Side-chain changes in a nanobody against a heavy-metal-associated domain

The binder covers one face of a helix, with nearby strand and loop residues, on a heavy-metal-associated domain-containing protein from Flavobacteriaceae. The helix face mixes exposed leucines with charged side chains, and the binder, a 125-residue nanobody, meets it mainly through CDR2 and CDR3. Every structure and binding outcome here comes from prediction, and none from experiment.

Target sequence: MFVKHKSLTLKYLNSTRTVLLILKDKIMSILTDNVIPGNHGKIFGTNAIEDLDLLEIKSSLLELDGIKDVLLNTDIFPREFTVHTSKMIPISAIENRVKLVGFHAIPKGLFEL

Starting binder sequence: QVQLVESGGGSVQAGGSLRLSCAASGKLSSFIMVGWFRQAPGKEREGVAALLPELGSTYYADSVKGRFTVSLDNAKNTVYLQMNSLKPEDTALYYCAAAGGPGGSKLYPDAYDYWGQGTQVTVSA

This is the structural model for those sequences.
Amino acid sequence: MFVKHKSLTLKYLNSTRTVLLILKDKIMSILTDNVIPGNHGKIFGTNAIEDLDLLEIKSSLLELDGIKDVLLNTDIFPREFTVHTSKMIPISAIENRVKLVGFHAIPKGLFEL
Amino acid sequence: QVQLVESGGGSVQAGGSLRLSCAASGKLSSFIMVGWFRQAPGKEREGVAALLPELGSTYYADSVKGRFTVSLDNAKNTVYLQMNSLKPEDTALYYCAAAGGPGGSKLYPDAYDYWGQGTQVTVSA
Repeated sequence: MFVKHKSLTLKYLNSTRTVLLILKDKIMSILTDNVIPGNHGKIFGTNAIEDLDLLEIKSSLLELDGIKDVLLNTDIFPREFTVHTSKMIPISAIENRVKLVGFHAIPKGLFEL
Repeated sequence: QVQLVESGGGSVQAGGSLRLSCAASGKLSSFIMVGWFRQAPGKEREGVAALLPELGSTYYADSVKGRFTVSLDNAKNTVYLQMNSLKPEDTALYYCAAAGGPGGSKLYPDAYDYWGQGTQVTVSA
């Protein structure tokens, strides 16, 4: 997929502004898909159902350097949690840590401030 | 180390009520789980009720559901067990327990790190 986004569109080669907008859009898409910027919140869905399992996920995630807080949302189904960062954190670091606890996490939507 | 001290035990006739208290030297709201257990003579220690301080979730053994209520008063740093409609089968030494680490099941003793000395509850027919 990202290989398809390296090229400039042939239709707009002479438009510097159009090229810059396309590049900015692709860079933002890569960022939202792969990393959480520092000082941001990111919502994840999870297959964990029980409140104790959610607390174990939170405890495990807080061991990662660069995570300020994890806010659990137990009022929604499937369950969600929001990771708040102090530095850039790969999405995969969160996904892998939740797998170690025995569950899965799926990133949802754009970043929250 | 956290110290837990139970109180409020005593003797009561069947159908009566008692309220157990558990005071702690450390902040109870900082634990993942706080629970009540009981042990009758010649039996293994069994879970009665548990509370997850962060979420306020409560859990009960089937034998006490609808009759017992666990609660936490953060201001007094005390967990309570309100026991209503008591039966002779509820006669036991009651323990307060807390878990600080991940893992384990809510009503299983192996999941809990800190324990009190217990308070006796005796229910006469």

Residues are numbered sequentially along each chain, without an antibody numbering scheme. At the outset, binder M33 and K106 rest against target L52, binder P102 meets target E56, and binder L52, E54, L55 and S57 spread from the helix toward target L72 and T74. All changes are in the binder. Each variant is built on the working design, the best so far, and replaces it only if predicted to bind better.

1. L55Y changes a CDR2 leucine that lies against target D51, L55, L72 and T74. The interaction is predicted to lose strength against the working design. No reliable bound structure emerges. The leucine sits where helix, strand and loop meet, and a long, rigid tyrosine may not fit there.

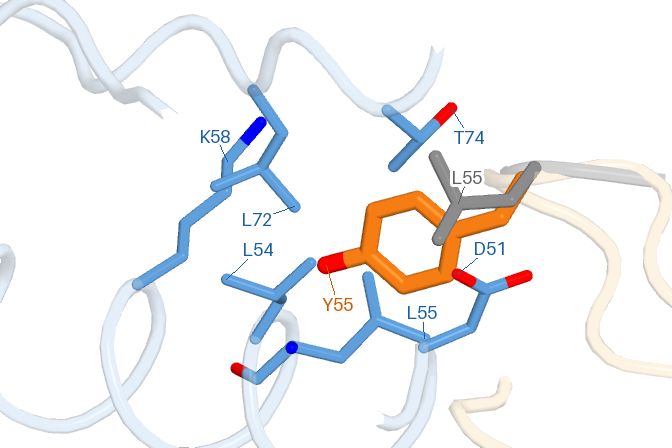
L55Y overlaid on the earlier pose near target D51, L55, L72 and T74, with the old side chain gray, the new one orange and target residues blue. Dashes in these pictures mark polar contacts in a single prediction; a bond that most other predictions lack is treated as absent in the text.

2. L52F replaces the CDR2 leucine that contacts target D51, L52 and L55. It likely makes the nanobody a looser binder than the working design. The variant cannot be placed on the target with confidence. Phenylalanine is also hydrophobic, so its size or flat shape is the more plausible problem.

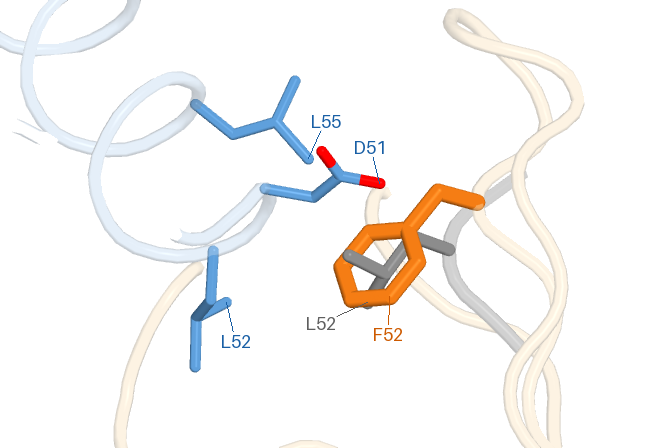
L52F beside target D51, L52 and L55.

3. E54F changes a CDR2 glutamate that touches target L55 and K58 and forms a salt bridge with the lysine. In the prediction, the binder becomes less potent at binding the target. Its binding mode is uncertain. Phenylalanine cannot pair with the lysine's charge, which may explain the loss.

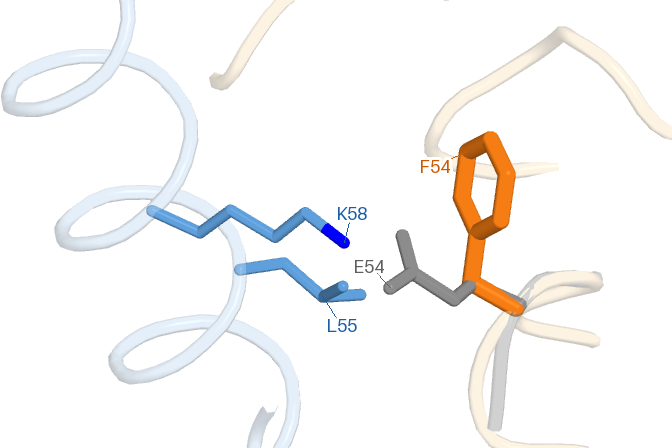
E54F overlaid on the earlier pose near target L55 and K58.

4. I32W enlarges a CDR1 residue that only grazes target L52 and L55. The modelled interaction is weaker than that of the working design. No dependable complex is obtained. Light contact need not mean spare room, and tryptophan may crowd the helix or the binder's own loops.

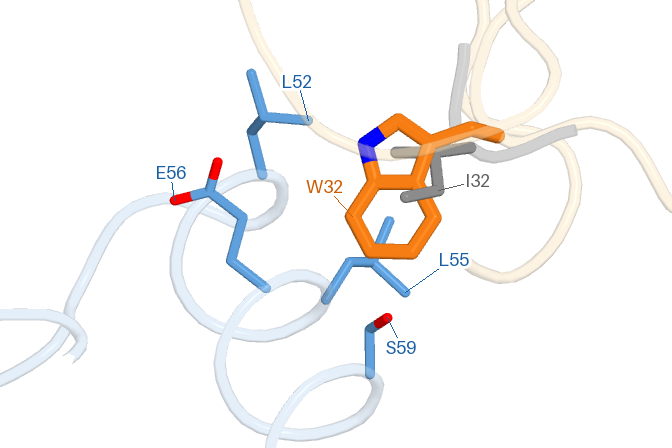
I32W with target L52, L55, E56 and S59.

5. K106Y replaces a CDR3 lysine that leans on target L52. It likely makes the nanobody a tighter binder, and the variant becomes the working design. Tyrosine keeps that contact and adds hydrogen bonds to target E50 and the backbone of target L52, while binder L55 loses touch with target L72. The gain probably comes from combining a ring that covers the leucine with a hydroxyl that reaches polar groups at the start of the helix.

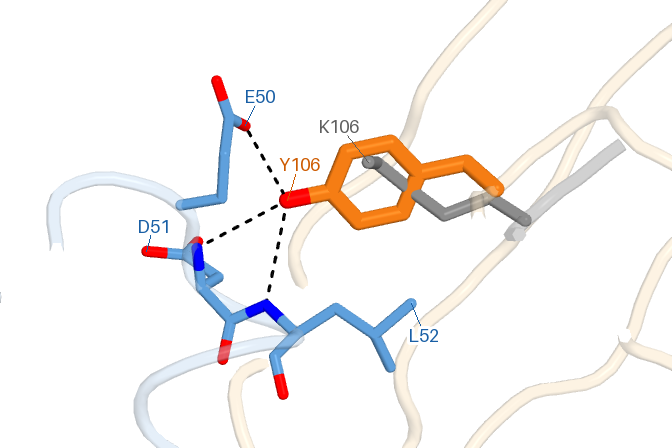
K106Y next to target E50, D51 and L52.

6. P102T changes a CDR3 proline that contacts target E56. The binder is predicted to become more potent, and T102 joins Y106 in the working design. Threonine touches target L55 as well as E56, and binder L55 regains target L72. Removing proline's backbone constraint may let the loop settle more fully against the helix.

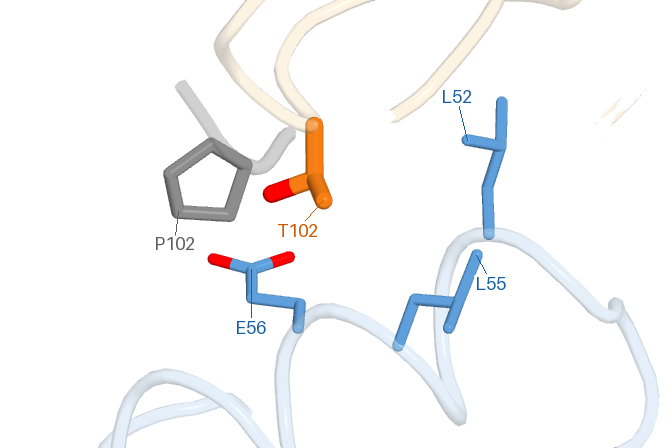
P102T with target L52, L55 and E56.

7. Y106F removes the hydroxyl from the CDR3 tyrosine, which now covers target L52 and hydrogen-bonds to target E50 and the backbone of target D51 and L52. The predicted interaction loses a great deal of strength against the working design. No convincing bound arrangement remains. Because only the hydroxyl differs, its hydrogen bonds appear central to the value of this tyrosine.

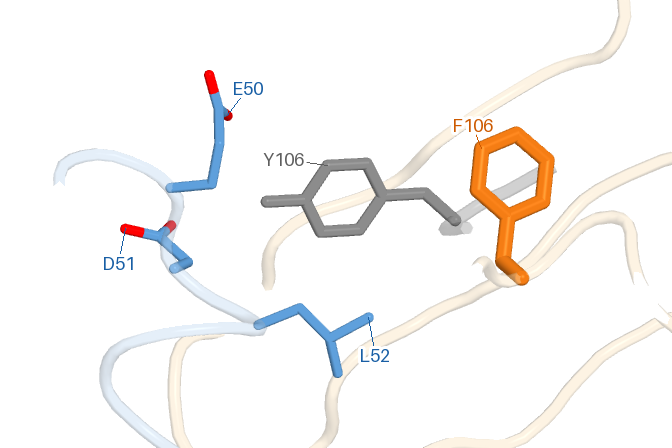
Y106F near target E50, D51 and L52.

8. Y59N shortens a CDR2 tyrosine that hydrogen-bonds to target D51 in the working design. The result is expected to be a looser binder. Asparagine makes no lasting contact with the target, and binder Y106 loses its hydrogen bonds, although binder I32 moves against target L55. Asparagine is probably too short to reach the aspartate, and the disturbance seems to spread to CDR3.

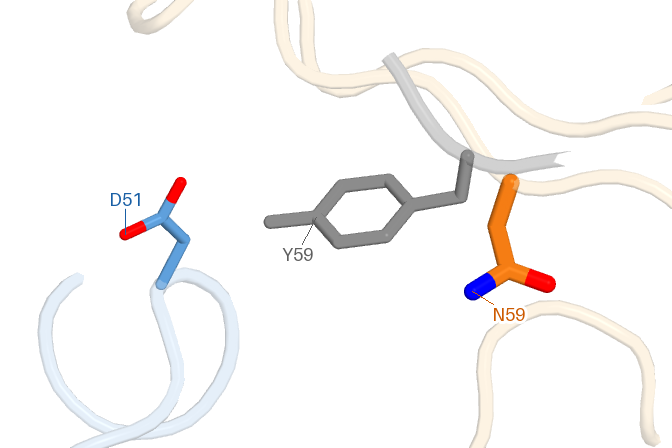
Y59N and target D51.

9. S57K and T102F are made together: the CDR2 serine hydrogen-bonds to target D51, and the CDR3 threonine touches target L55 and E56. The pair is predicted to render the binder more potent, and both changes enter the working design. Binder K57 forms a salt bridge with target D51 and a hydrogen bond to target T74. Binder F102 extends along the helix to target S59 while keeping the threonine's contacts, and binder L55 again loses target L72. Charge pairing and wider coverage are both plausible benefits, but this variant cannot separate them.

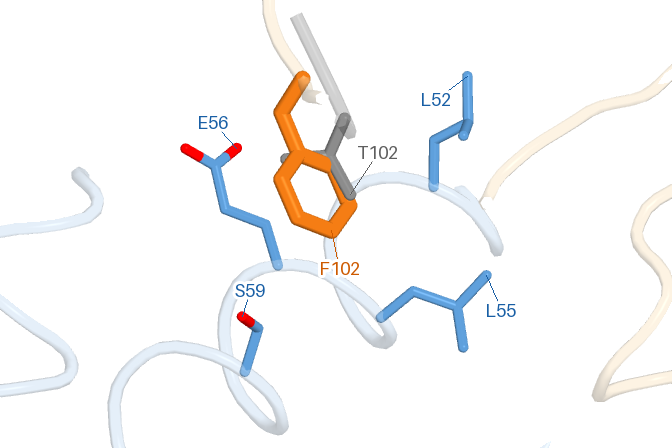
T102F with target L52, L55, E56 and S59.

10. L52I and Y106F alter the CDR2 leucine against target D51, L52 and L55, and the CDR3 tyrosine that covers target L52 and bonds to target E50 and the nearby backbone. The computed interaction is much weaker than that of the working design. Isoleucine keeps both target leucines but loses D51, and phenylalanine holds no stable contact. Variant 7 suggests that the missing hydroxyl could suffice for this result, leaving the effect of isoleucine unknown.

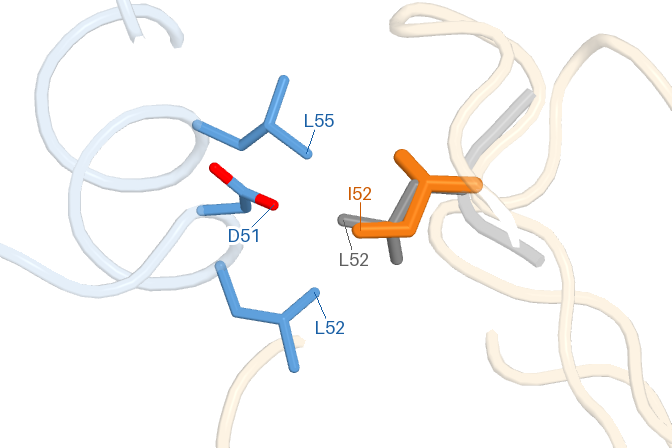
L52I beside target D51, L52 and L55.

11. Y59F keeps the ring of the CDR2 tyrosine but removes the hydroxyl that bonds to target D51. It likely makes the nanobody a far looser binder than the working design. Phenylalanine merely brushes the aspartate. Together with variant 8, this suggests that the position needs both reach and a hydrogen-bond donor.

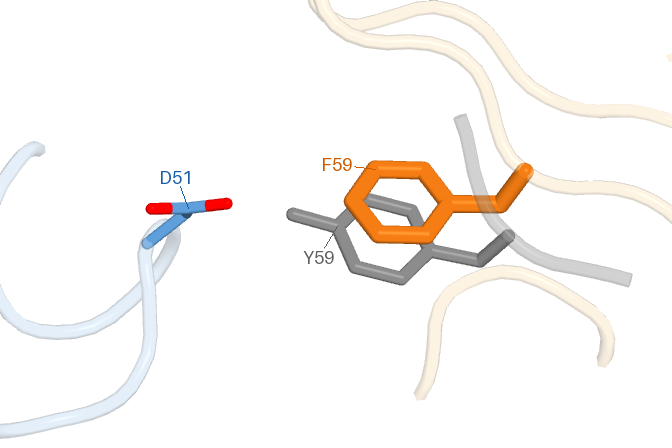
Y59F and target D51.

12. E54M puts a flexible, uncharged side chain in place of the CDR2 glutamate that touches target L55 and pairs with target K58. The binder is modelled as less potent than the working design. Methionine retains the leucine contact but loses the lysine entirely. Binder K57 gains a salt bridge with target D75, which apparently does not make up for the one lost.

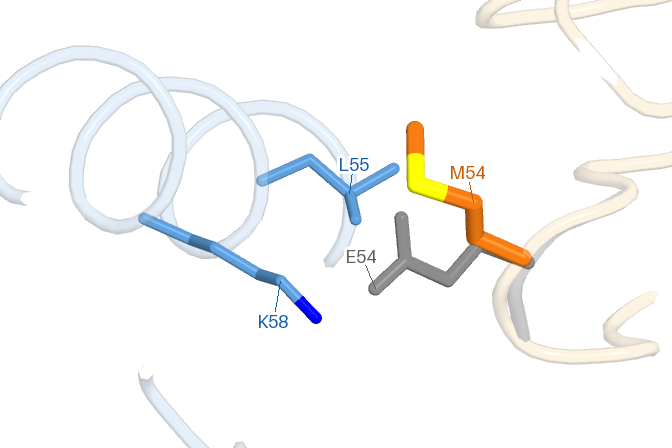
E54M with target L55 and K58.

13. I32W and K57D change the CDR1 isoleucine at the fringe of target L52 and L55, and the CDR2 lysine that engages target D51 and T74. The predicted interaction weakens sharply against the working design. No trustworthy pose is found. Aspartate would face the like charge of target D51, but tryptophan was already unfavorable alone, so both may contribute.

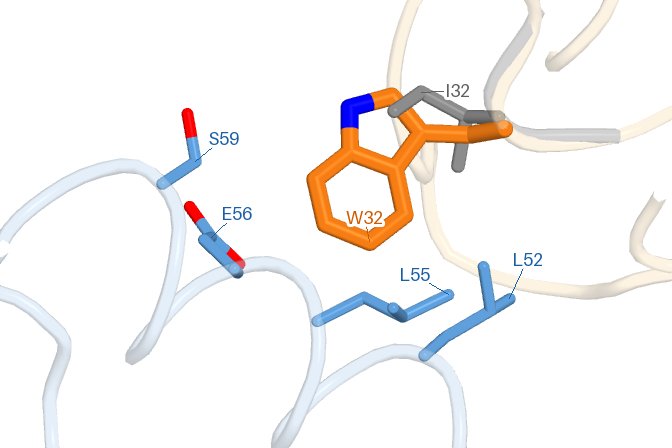
I32W overlaid on the earlier pose near target L52, L55, E56 and S59.

14. I32F and E54Y place aromatic rings at the CDR1 position that skims target L52 and L55 and the CDR2 position that touches target L55 and pairs with target K58. Together they likely make a much looser binder. The prediction does not settle on a binding mode. Crowding at position 32 and loss of charge at position 54 would both fit earlier variants, though their shares are unresolved.

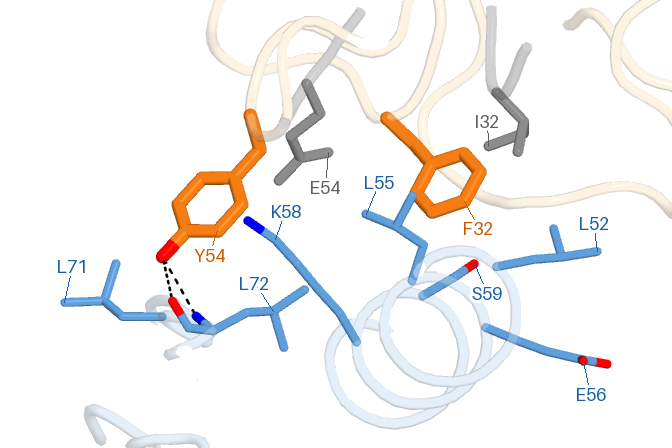
I32F and E54Y with target L52, L55, E56, K58 and S59.

15. L55V shortens the CDR2 leucine, which now contacts target D51, L55 and T74. The binder is expected to be less potent than the working design. Valine touches only target T74, although binder K57 adds a hydrogen bond to that residue's backbone and a salt bridge with target D75. Valine appears too short to reach the helix. Since tyrosine also fared worse, leucine's intermediate size seems to suit the site.

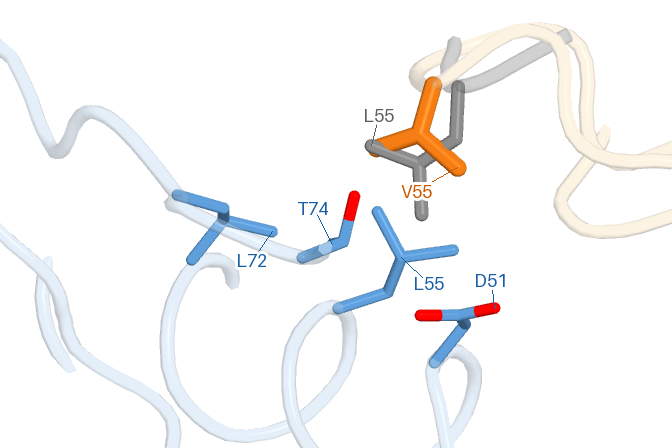
L55V among target D51, L55, L72 and T74.

16. K57D and F102E introduce acids in place of the CDR2 lysine bonded to target D51 and T74 and the CDR3 phenylalanine lying along target L55, E56 and S59. The modelled interaction loses much of the working design's strength. The binder has no well-defined position on the target. Each new carboxylate would sit near a target acid, D51 or E56, so repulsion is a reasonable explanation, though neither change is tested alone.

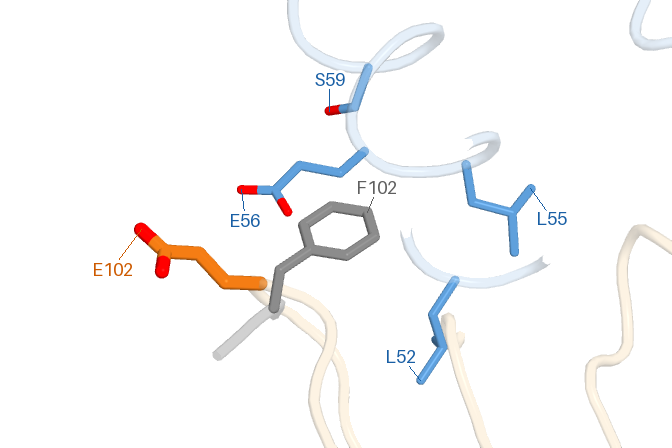
F102E overlaid on the earlier pose near target L52, L55, E56 and S59.

17. F102V places a smaller hydrophobic residue at the CDR3 position covering target L55, E56 and S59. It likely yields a looser binder than the working design. Valine keeps target E56 and picks up target L52, but loses target L55 and S59. The ring's broader coverage of the helix probably matters, and contact with target L55 also accompanied the earlier advantage of threonine over proline.

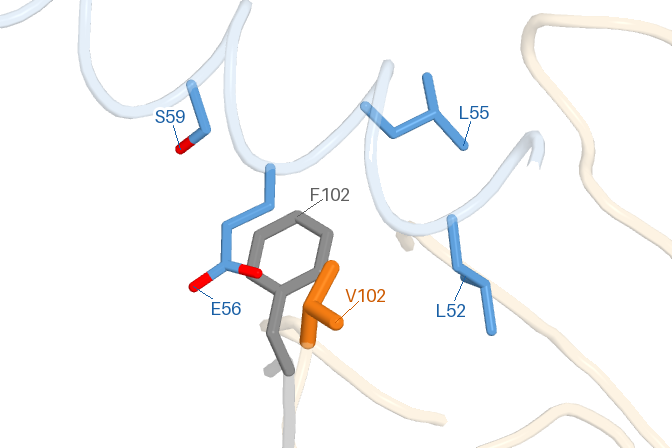
F102V with target L52, L55, E56 and S59.

18. G104H adds a side chain to a CDR3 glycine that has only marginal contact with target L52. The binder is predicted to become less potent than the working design. Histidine's contact is just as marginal, so the interface does not explain the result. The loop may depend on the backbone freedom of glycine.

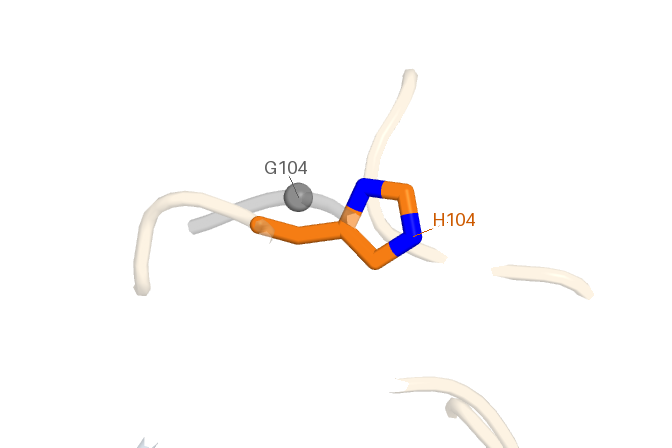
G104H, with no target residue close enough to be drawn.

19. E54Y, on its own, replaces the CDR2 glutamate that touches target L55 and forms a salt bridge with target K58. The computed interaction loses strength against the working design. Tyrosine contacts both residues but cannot form the salt bridge. Phenylalanine, methionine and tyrosine all fare worse here, which points to the negative charge as the useful feature.

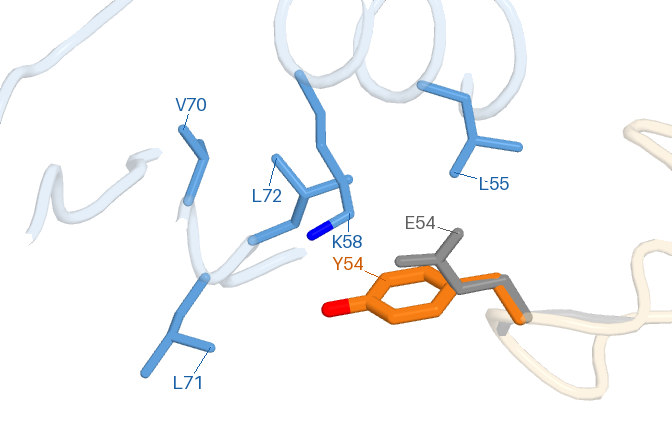
E54Y near target L55, K58 and L72.

The best design overall is variant 9, which carries S57K, P102F (by way of threonine) and K106Y. It is predicted to bind far better than the starting nanobody, with moderate confidence in the modelled interface.

Final binder sequence: QVQLVESGGGSVQAGGSLRLSCAASGKLSSFIMVGWFRQAPGKEREGVAALLPELGKTYYADSVKGRFTVSLDNAKNTVYLQMNSLKPEDTALYYCAAAGGFGGSYLYPDAYDYWGQGTQVTVSA

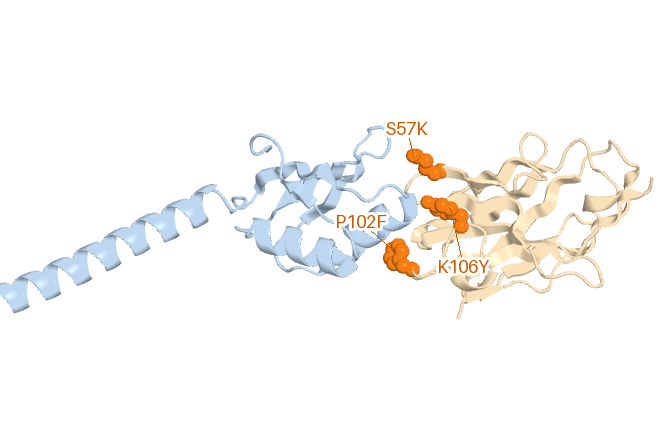
The final complex, with the target pale blue, the binder pale orange and side chains that differ from the start as orange spheres.

For this target, the predictions favor a fitted hydrophobic center surrounded by specific polar partners. Binder M33, L52 and L55 cover the helix leucines, with leucine the preferred residue among those tried at 52 and 55, while M33 is untested. At binder position 102, phenylalanine spans target L55, E56 and S59 and does better than valine. Around this center, the predictions favor tyrosine at 106 to bond with target E50 and the adjacent backbone, tyrosine at 59 to reach target D51, and glutamate at 54 to pair with target K58. Lysine at 57 complements target D51 and T74, although its benefit is seen only alongside F102.

The predictions disfavor removing either tyrosine hydroxyl, neutralizing position 54, placing aromatic rings at 52 or 55, and shortening 55. Tryptophan at 32 and histidine at 104 also fare worse than the smaller originals. Acids at 57 and 102, which would face the target's own acids, appear best avoided, though that evidence comes only from paired changes.